# Varying an antibody Fv against the Mth938 domain-containing protein

The starting design is an antibody Fv that sits across the N-terminal strands and loops of its target, the Mth938 domain-containing protein, and reaches a neighboring helix.

Target: MTSPEIASLSWGQMKVKGSNTTYKDCKVWPGGSRTWDWRETGTEHSPGVQPADVKEVVEKGVQTLVIGRGMSEALKVPSSTVEYLKKHGIDVRVLQTEQAVKEYNALVAQGVRVGGVFHSTC

Starting design: VH: EVQLVQSGAEVKKPGESLKISCKGSGYRFKLFLIGWVRQMPGKGLEWMGLIDPIFSTTEYSPSFQGQVTISADKSITTAYLQWSSLKASDTAMYYCARELSPDQKEGTSWGQGTLVTVSS VL: DIVMTQTPLSSPVTLGQPASISCRSSQSLYNEDFGYVLSWLQQRPGQPPRLLIYEASKRASGVPDRFSGSGAGTDFTLKISRVEAEDVGVYYCMQLFEFPYTFGGGTKVEIK

Predicted structure:
Amino acid sequence: MTSPEIASLSWGQMKVKGSNTTYKDCKVWPGGSRTWDWRETGTEHSPGVQPADVKEVVEKGVQTLVIGRGMSEALKVPSSTVEYLKKHGIDVRVLQTEQAVKEYNALVAQGVRVGGVFHSTC
Amino acid sequence: EVQLVQSGAEVKKPGESLKISCKGSGYRFKLFLIGWVRQMPGKGLEWMGLIDPIFSTTEYSPSFQGQVTISADKSITTAYLQWSSLKASDTAMYYCARELSPDQKEGTSWGQGTLVTVSS
Amino acid sequence: DIVMTQTPLSSPVTLGQPASISCRSSQSLYNEDFGYVLSWLQQRPGQPPRLLIYEASKRASGVPDRFSGSGAGTDFTLKISRVEAEDVGVYYCMQLFEFPYTFGGGTKVEIK
Repeated sequence: MTSPEIASLSWGQMKVKGSNTTYKDCKVWPGGSRTWDWRETGTEHSPGVQPADVKEVVEKGVQTLVIGRGMSEALKVPSSTVEYLKKHGIDVRVLQTEQAVKEYNALVAQGVRVGGVFHSTC
Repeated sequence: EVQLVQSGAEVKKPGESLKISCKGSGYRFKLFLIGWVRQMPGKGLEWMGLIDPIFSTTEYSPSFQGQVTISADKSITTAYLQWSSLKASDTAMYYCARELSPDQKEGTSWGQGTLVTVSS
Repeated sequence: DIVMTQTPLSSPVTLGQPASISCRSSQSLYNEDFGYVLSWLQQRPGQPPRLLIYEASKRASGVPDRFSGSGAGTDFTLKISRVEAEDVGVYYCMQLFEFPYTFGGGTKVEIK
């Protein structure tokens, strides 16, 4: 299965090609996407993205995982999460969300099995 | 202060082209969806479509698909609504709006409207 | 397309009395990120629309507390607890749940 393209991005709004759902916080992987619900893991802007937030995407079998840390970069990505991804052999990209979406779509276009978690507000 | 300023009223004949504008100020233009809404004389509101200025991704209501073109120029913070060939049935008030996204927490700003009259 | 059915078409109200406007969607408007994606707009005579309520029940900034929204699933209500002269106009519900976004037909509120 291929990684879906992100079709739209604005403050508090993301759309993934092939999904009718509008997302604020979004997980994507080869063949799917869903809401990234921070209540499932207890995630807050600080200390930020936890290994549990990316585990589902990792388990889908990705080469690269892109983290969009907010339009204003308010979402932290602690080293524990980066090391978790590296331990699983995953190339991690941590970027401001506009840049993250562009990088993710570029990887989709190259045929990379790319996944991501994206925060579209602060 | 967030403002959307639309171009002035237009009087046109059927078959003519038209491009009306909506200039945004007081906010980071590219970060917010811009939508266009039609209101025919004495009628309700109709969503025509919207644009994501970051990717220039447009979505159109089915009855407007192929009938108009929505575009944006980020360098001058302006969105556009364009017809290649006007019909008398295009006579209406046209509004642009910011924040026609599901999360309207930031509020919604509307342009003042552009009256387009198309008659022989 | 999601059909938004709005009632009544006209609501003449005595000044100071309550008004209630109903909006029904052809399917659920629930989104995991946003809740019920239903907005209420006010259009005063000669003016562009103005946001009153978003996410079914949240008042937009600067909107008086006499305006309240409620509802879930497919059934939504806008209430004005005591109608004032400035509340005259047409009220629209709008769904932002999925493409294409759609409006209800509008309800004219007027003082009798």

Numbering is sequential along each chain and follows no antibody scheme. CDR-H1 and CDR-H2 lie along target Ala7 to Trp11, hydrogen bonding to the backbone, and touch the target helix at Glu98, Val101 and Lys102. CDR-L1 covers target Thr22 to Lys24 and Thr35, while CDR-H3 also rests against Thr22.

All structures and effects here are computed rather than measured, with a structure prediction model rating each interface. Each step mutates the baseline, meaning the best design so far.

## 1. VH Asp103Asn

Asp103, in CDR-H3, only grazes target Gly12. Replacing it with asparagine is predicted to stabilize the complex greatly, and the variant becomes the baseline. Asn103 hydrogen bonds to the backbone of target Trp11, lies against Gly12 and Gln13, and bonds to Gln13 through its own backbone. A neutral amide, which can donate hydrogen bonds as well as accept them, probably suits this backbone better than a carboxylate.

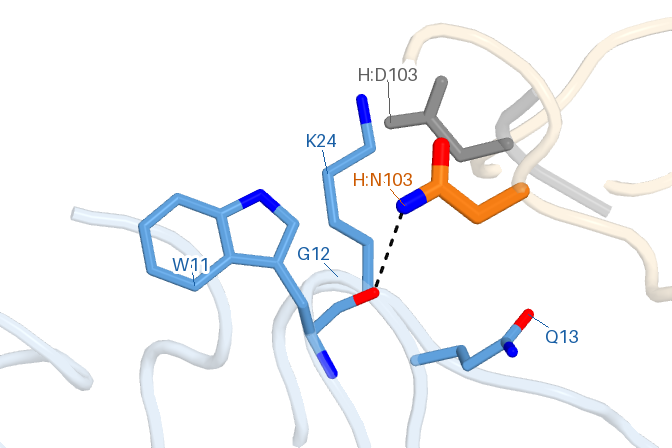
VH Asp103Asn, with the old side chain gray, the new one orange, and target Trp11, Gly12, Gln13 and Lys24 blue. Throughout, dashed lines are the polar contacts of just the one model drawn; the text goes by what most predictions agree on, which may be fewer bonds.

## 2. VL Asp33Tyr

In CDR-L1, Asp33 rests on target Tyr23 and Lys24 and hydrogen bonds to Thr35 and the Lys24 backbone. The calculation strongly disfavors tyrosine, so aspartate stays. The variant cannot be placed reliably on the target, which leaves no new contacts to read. A bulky ring may be unable to reproduce the short polar links of aspartate.

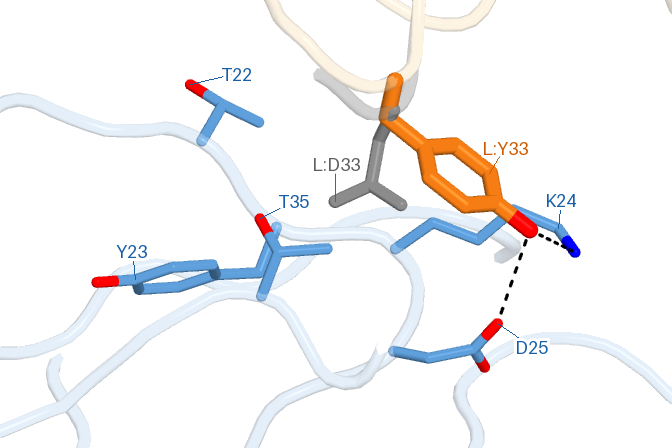
VL Asp33Tyr with target Thr22, Tyr23, Lys24, Asp25 and Thr35.

## 3. VL Glu98Ile

VL Glu98, in CDR-L3, just brushes target Asn20. Isoleucine leaves the predicted stability essentially unchanged, and the baseline stands. The new residue makes no lasting contact with the target, suggesting that this position contributes little.

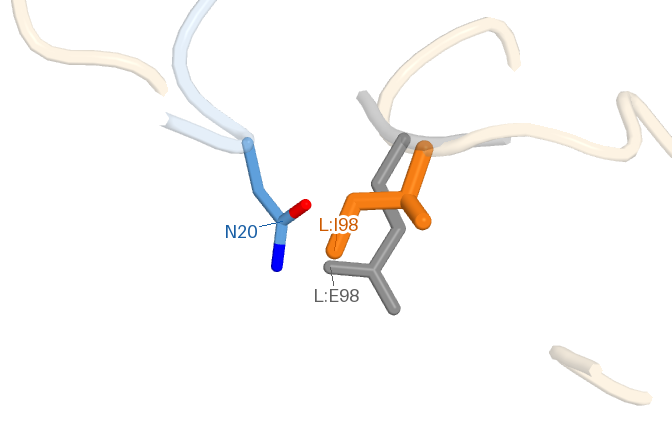
VL Glu98Ile with target Asn20.

## 4. VH Leu31Ala

Leu31 of CDR-H1 lies against target Trp11, and their backbones share a hydrogen bond. The alanine variant is expected to be a much weaker binder and is set aside. No dependable binding geometry emerges for it. Since alanine offers the same backbone groups, the leucine side chain probably matters, perhaps by holding the loop against the tryptophan.

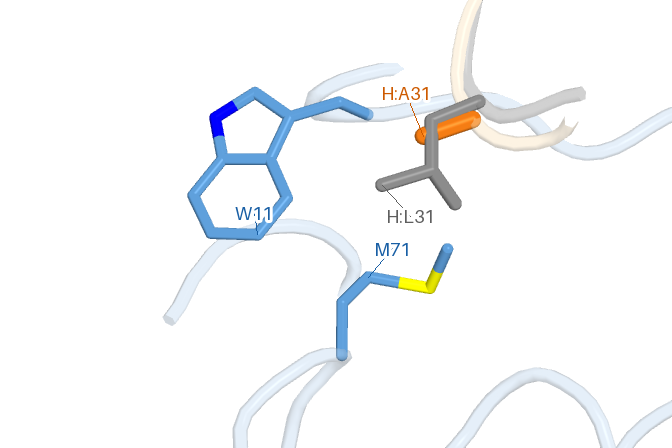
VH Leu31Ala with target Trp11 and Met71.

## 5. VL Phe34Gly

Phe34, in CDR-L1, spreads across target Thr22, Tyr23 and Lys24. Mutation to glycine is predicted to destabilize the complex severely, so it is not kept. Gly34 has no persistent partner on the target, and the Fv docks differently. Losing the ring likely removes an anchor, and glycine may also loosen the loop.

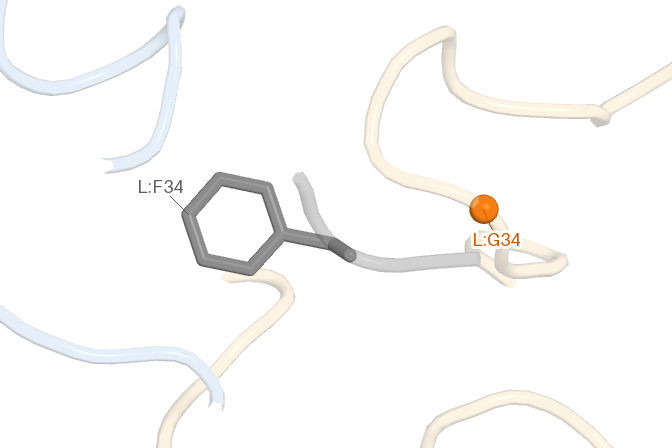
VL Phe34Gly, with the previous binder overlaid on the variant's pose.

## 6. VH Ser101Gln

Ser101 of CDR-H3 hydrogen bonds to target Gln13. Glutamine here is disfavored by the calculation, and serine remains. Gln101 touches Gln13 without that bond, while VH Asn103 gains a bond to the target Gly12 backbone and VH Glu106 meets target Trp11. These gains apparently do not make up for a short hydroxyl group at a suitable distance.

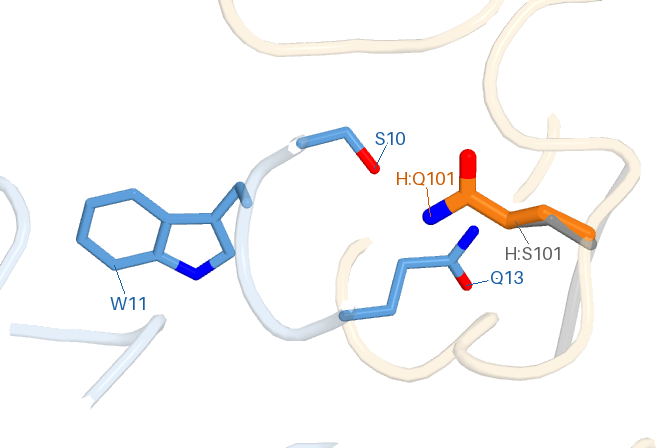
VH Ser101Gln with target Ser10, Trp11 and Gln13.

## 7. VL Phe34Glu

This step puts glutamate in place of the CDR-L1 ring that covers target Thr22 to Lys24. A far weaker binder is expected, and the baseline keeps phenylalanine. The Fv adopts another pose, in which Glu34 hydrogen bonds to target Ser80. Together with the glycine result, this suggests that the original placement depends on a broad nonpolar side chain here.

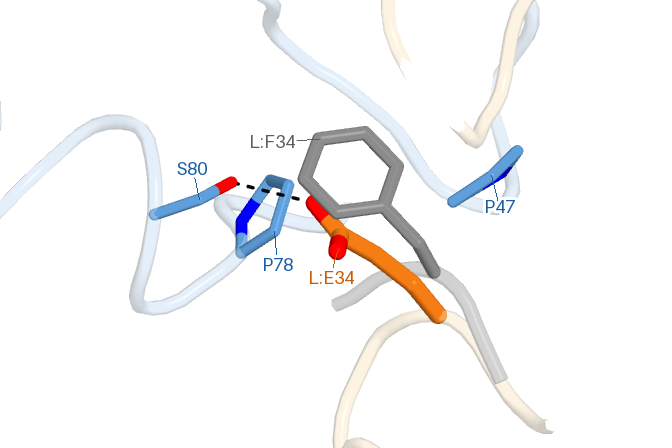
VL Phe34Glu with target Pro47, Pro78 and Ser80, the previous binder overlaid on the variant's pose.

## 8. VH Leu33Phe

VH Leu33, in CDR-H1, sits against target Ser10. Phenylalanine is heavily disfavored by the calculation and is not carried forward. It still touches Ser10, so the contacts do not explain the drop. One possibility is that a flat, rigid ring fits less comfortably than branched leucine.

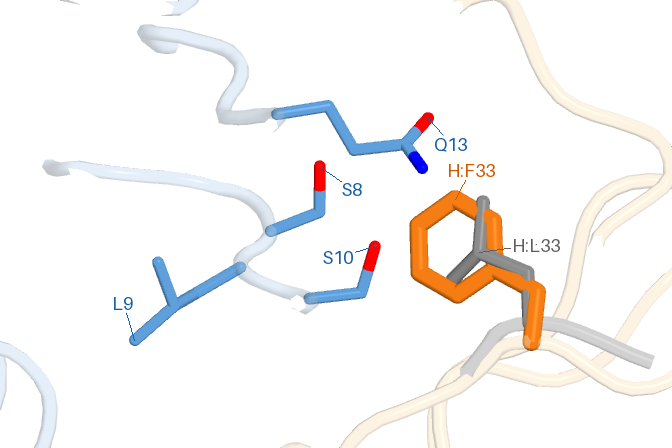
VH Leu33Phe with target Ser8, Leu9, Ser10 and Gln13.

## 9. VH Glu99Asn

Glu99, in CDR-H3, has no consistent contact with the target. Asparagine is predicted to stabilize the complex and joins VH Asn103 in the baseline. Asn99 hydrogen bonds to target Gln13. Nearby, VH Asn103 trades its bond to the target Trp11 backbone for one to the Gly12 backbone, and VH Glu106 settles against Trp11. As in step 1, an amide seems to match this uncharged polar patch better than an acid.

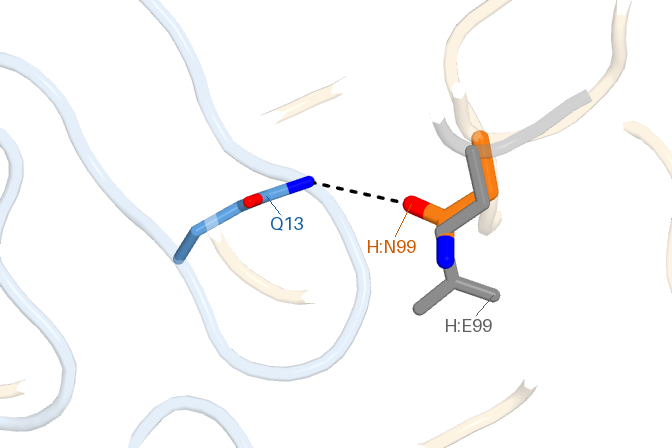
VH Glu99Asn with target Gln13.

## 10. VH Phe55Leu

Phe55 of CDR-H2 touches Ser8 and Leu9 on the target strand and Val101 and Lys102 on the helix. The calculation favors leucine, which enters the baseline. Leu55 keeps these partners except Leu9. VH Asn103 regains its bond to the target Trp11 backbone, and framework VH Lys74 comes near the similarly charged target Lys102. The contacts give no clear explanation, though a smaller hydrophobic group may let the loops seat more easily.

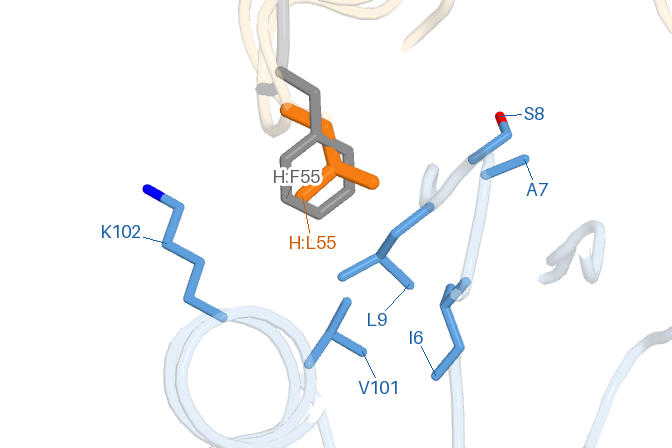
VH Phe55Leu with target Ile6 to Leu9, Val101 and Lys102.

## 11. VH Leu33Trp

Tryptophan now replaces the CDR-H1 leucine that contacts target Ser10. This variant is expected to be a weaker binder, so leucine stays. Trp33 reaches target Ser8, Ser10, Gln13 and Lys15, and VH Asp52 also meets Ser8, a reminder that wider contact need not mean a better fit. Both aromatic replacements lose, which points to shape. Size alone is a doubtful explanation, since the larger ring costs less, although against a different baseline.

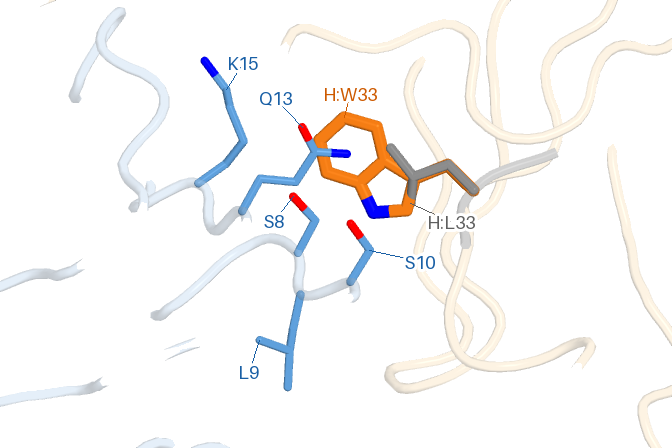
VH Leu33Trp with target Ser8, Leu9, Ser10, Gln13 and Lys15.

## 12. VL Asp33Thr

VL Asp33 lies against target Tyr23 and Lys24, bonding to the Lys24 backbone and to Thr35. Threonine is predicted to destabilize the complex and is dropped. Thr33 retains only its packing against Lys24. Neighboring VL Glu32 picks up a bond to target Thr35 and no longer sits close to the negative target Asp37, but this seems insufficient. As with tyrosine, the likely cost is the hydrogen bonding that aspartate supplies.

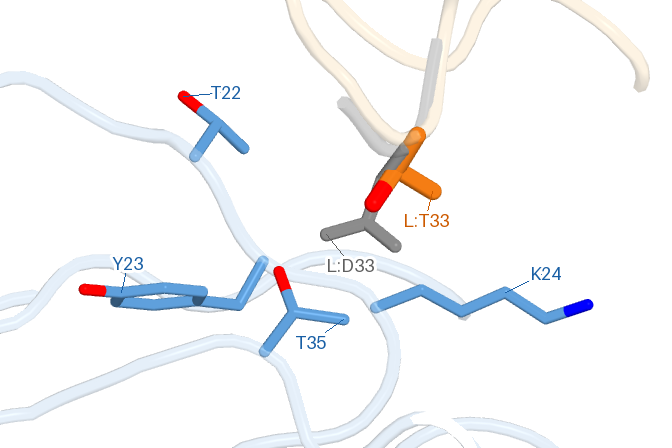
VL Asp33Thr with target Thr22, Tyr23, Lys24 and Thr35.

## 13. VH Ile54Thr

In CDR-H2, Ile54 spans target Leu9 and Glu98. With threonine, the design is expected to bind much more weakly, and the baseline is unchanged. Thr54 keeps Glu98 but loses Leu9, while VH Asp52 gains contact with target Ser8 and VL Glu32 bonds to target Thr35. Threonine is branched like isoleucine but shorter and polar, so the missing hydrophobic contact is the probable cause.

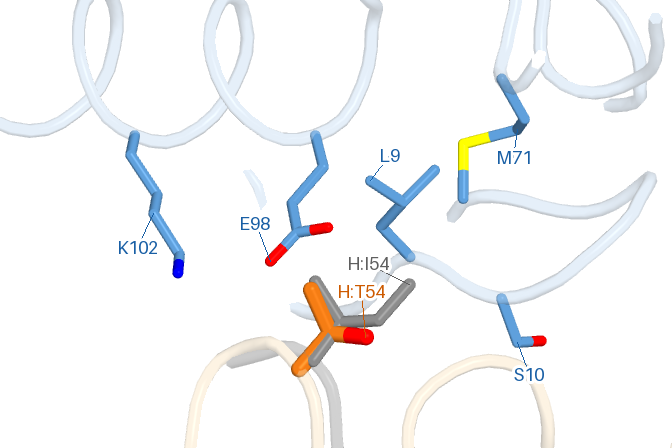
VH Ile54Thr with target Leu9, Ser10, Met71, Glu98 and Lys102.

## 14. VH Lys30Phe

Lys30 of CDR-H1 forms a salt bridge with target Glu98. The mutation to phenylalanine is disfavored by the calculation, and lysine is retained. Phe30 leans on Glu98, and VH Leu55 loses touch with target Lys102. Packing a neutral ring against an acid is presumably a poor substitute for pairing opposite charges.

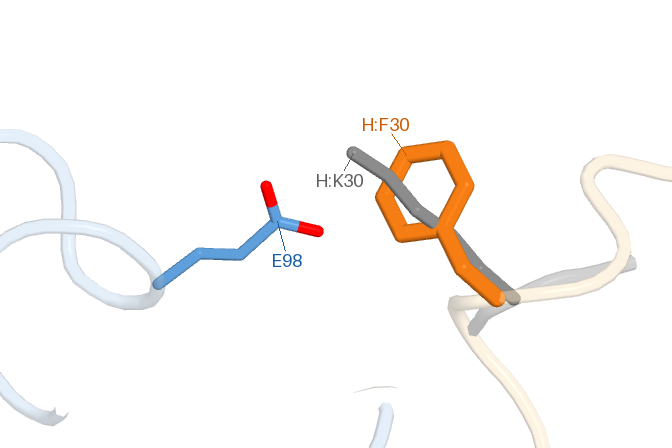
VH Lys30Phe with target Glu98.

## The top-ranked design and what the target wants

The best variant in the series is VH Phe55Leu/Glu99Asn/Asp103Asn, with VL unchanged. It is expected to be a much stronger binder than the start, and its interface is predicted with confidence.

Final design: VH: EVQLVQSGAEVKKPGESLKISCKGSGYRFKLFLIGWVRQMPGKGLEWMGLIDPILSTTEYSPSFQGQVTISADKSITTAYLQWSSLKASDTAMYYCARNLSPNQKEGTSWGQGTLVTVSS VL: DIVMTQTPLSSPVTLGQPASISCRSSQSLYNEDFGYVLSWLQQRPGQPPRLLIYEASKRASGVPDRFSGSGAGTDFTLKISRVEAEDVGVYYCMQLFEFPYTFGGGTKVEIK

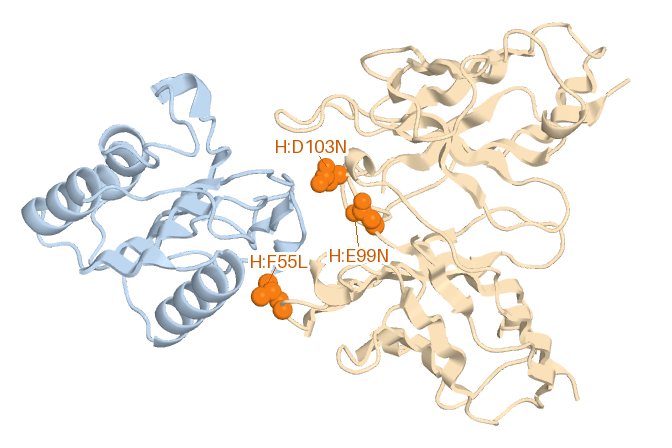
The whole final complex, with the target pale blue, the binder pale orange and the side chains that differ from the start as orange spheres.

Around target Trp11 to Gln13, the predictions favor compact, neutral hydrogen bonding groups: asparagine at VH 99 and especially VH 103, and serine at VH 101. Along target Ser8 to Trp11 and the adjoining helix, they favor medium-sized aliphatic side chains, namely leucine at VH 31, 33 and 55 and isoleucine at VH 54. They also favor a positive charge at VH 30, opposite target Glu98. At the target loop from Thr22 to Lys24, the preferred partners are a hydrogen bonding aspartate at VL 33 and a phenylalanine ring at VL 34. VL 98 appears indifferent to the one replacement tried.

The predictions argue against aromatic rings at VH 30, VH 33 and VL 33, acids at VH 99 and 103, and the longer glutamine at VH 101. They likewise disfavor giving up the hydrogen bonds of VL 33 or the nonpolar bulk at VH 31, VH 54 and VL 34.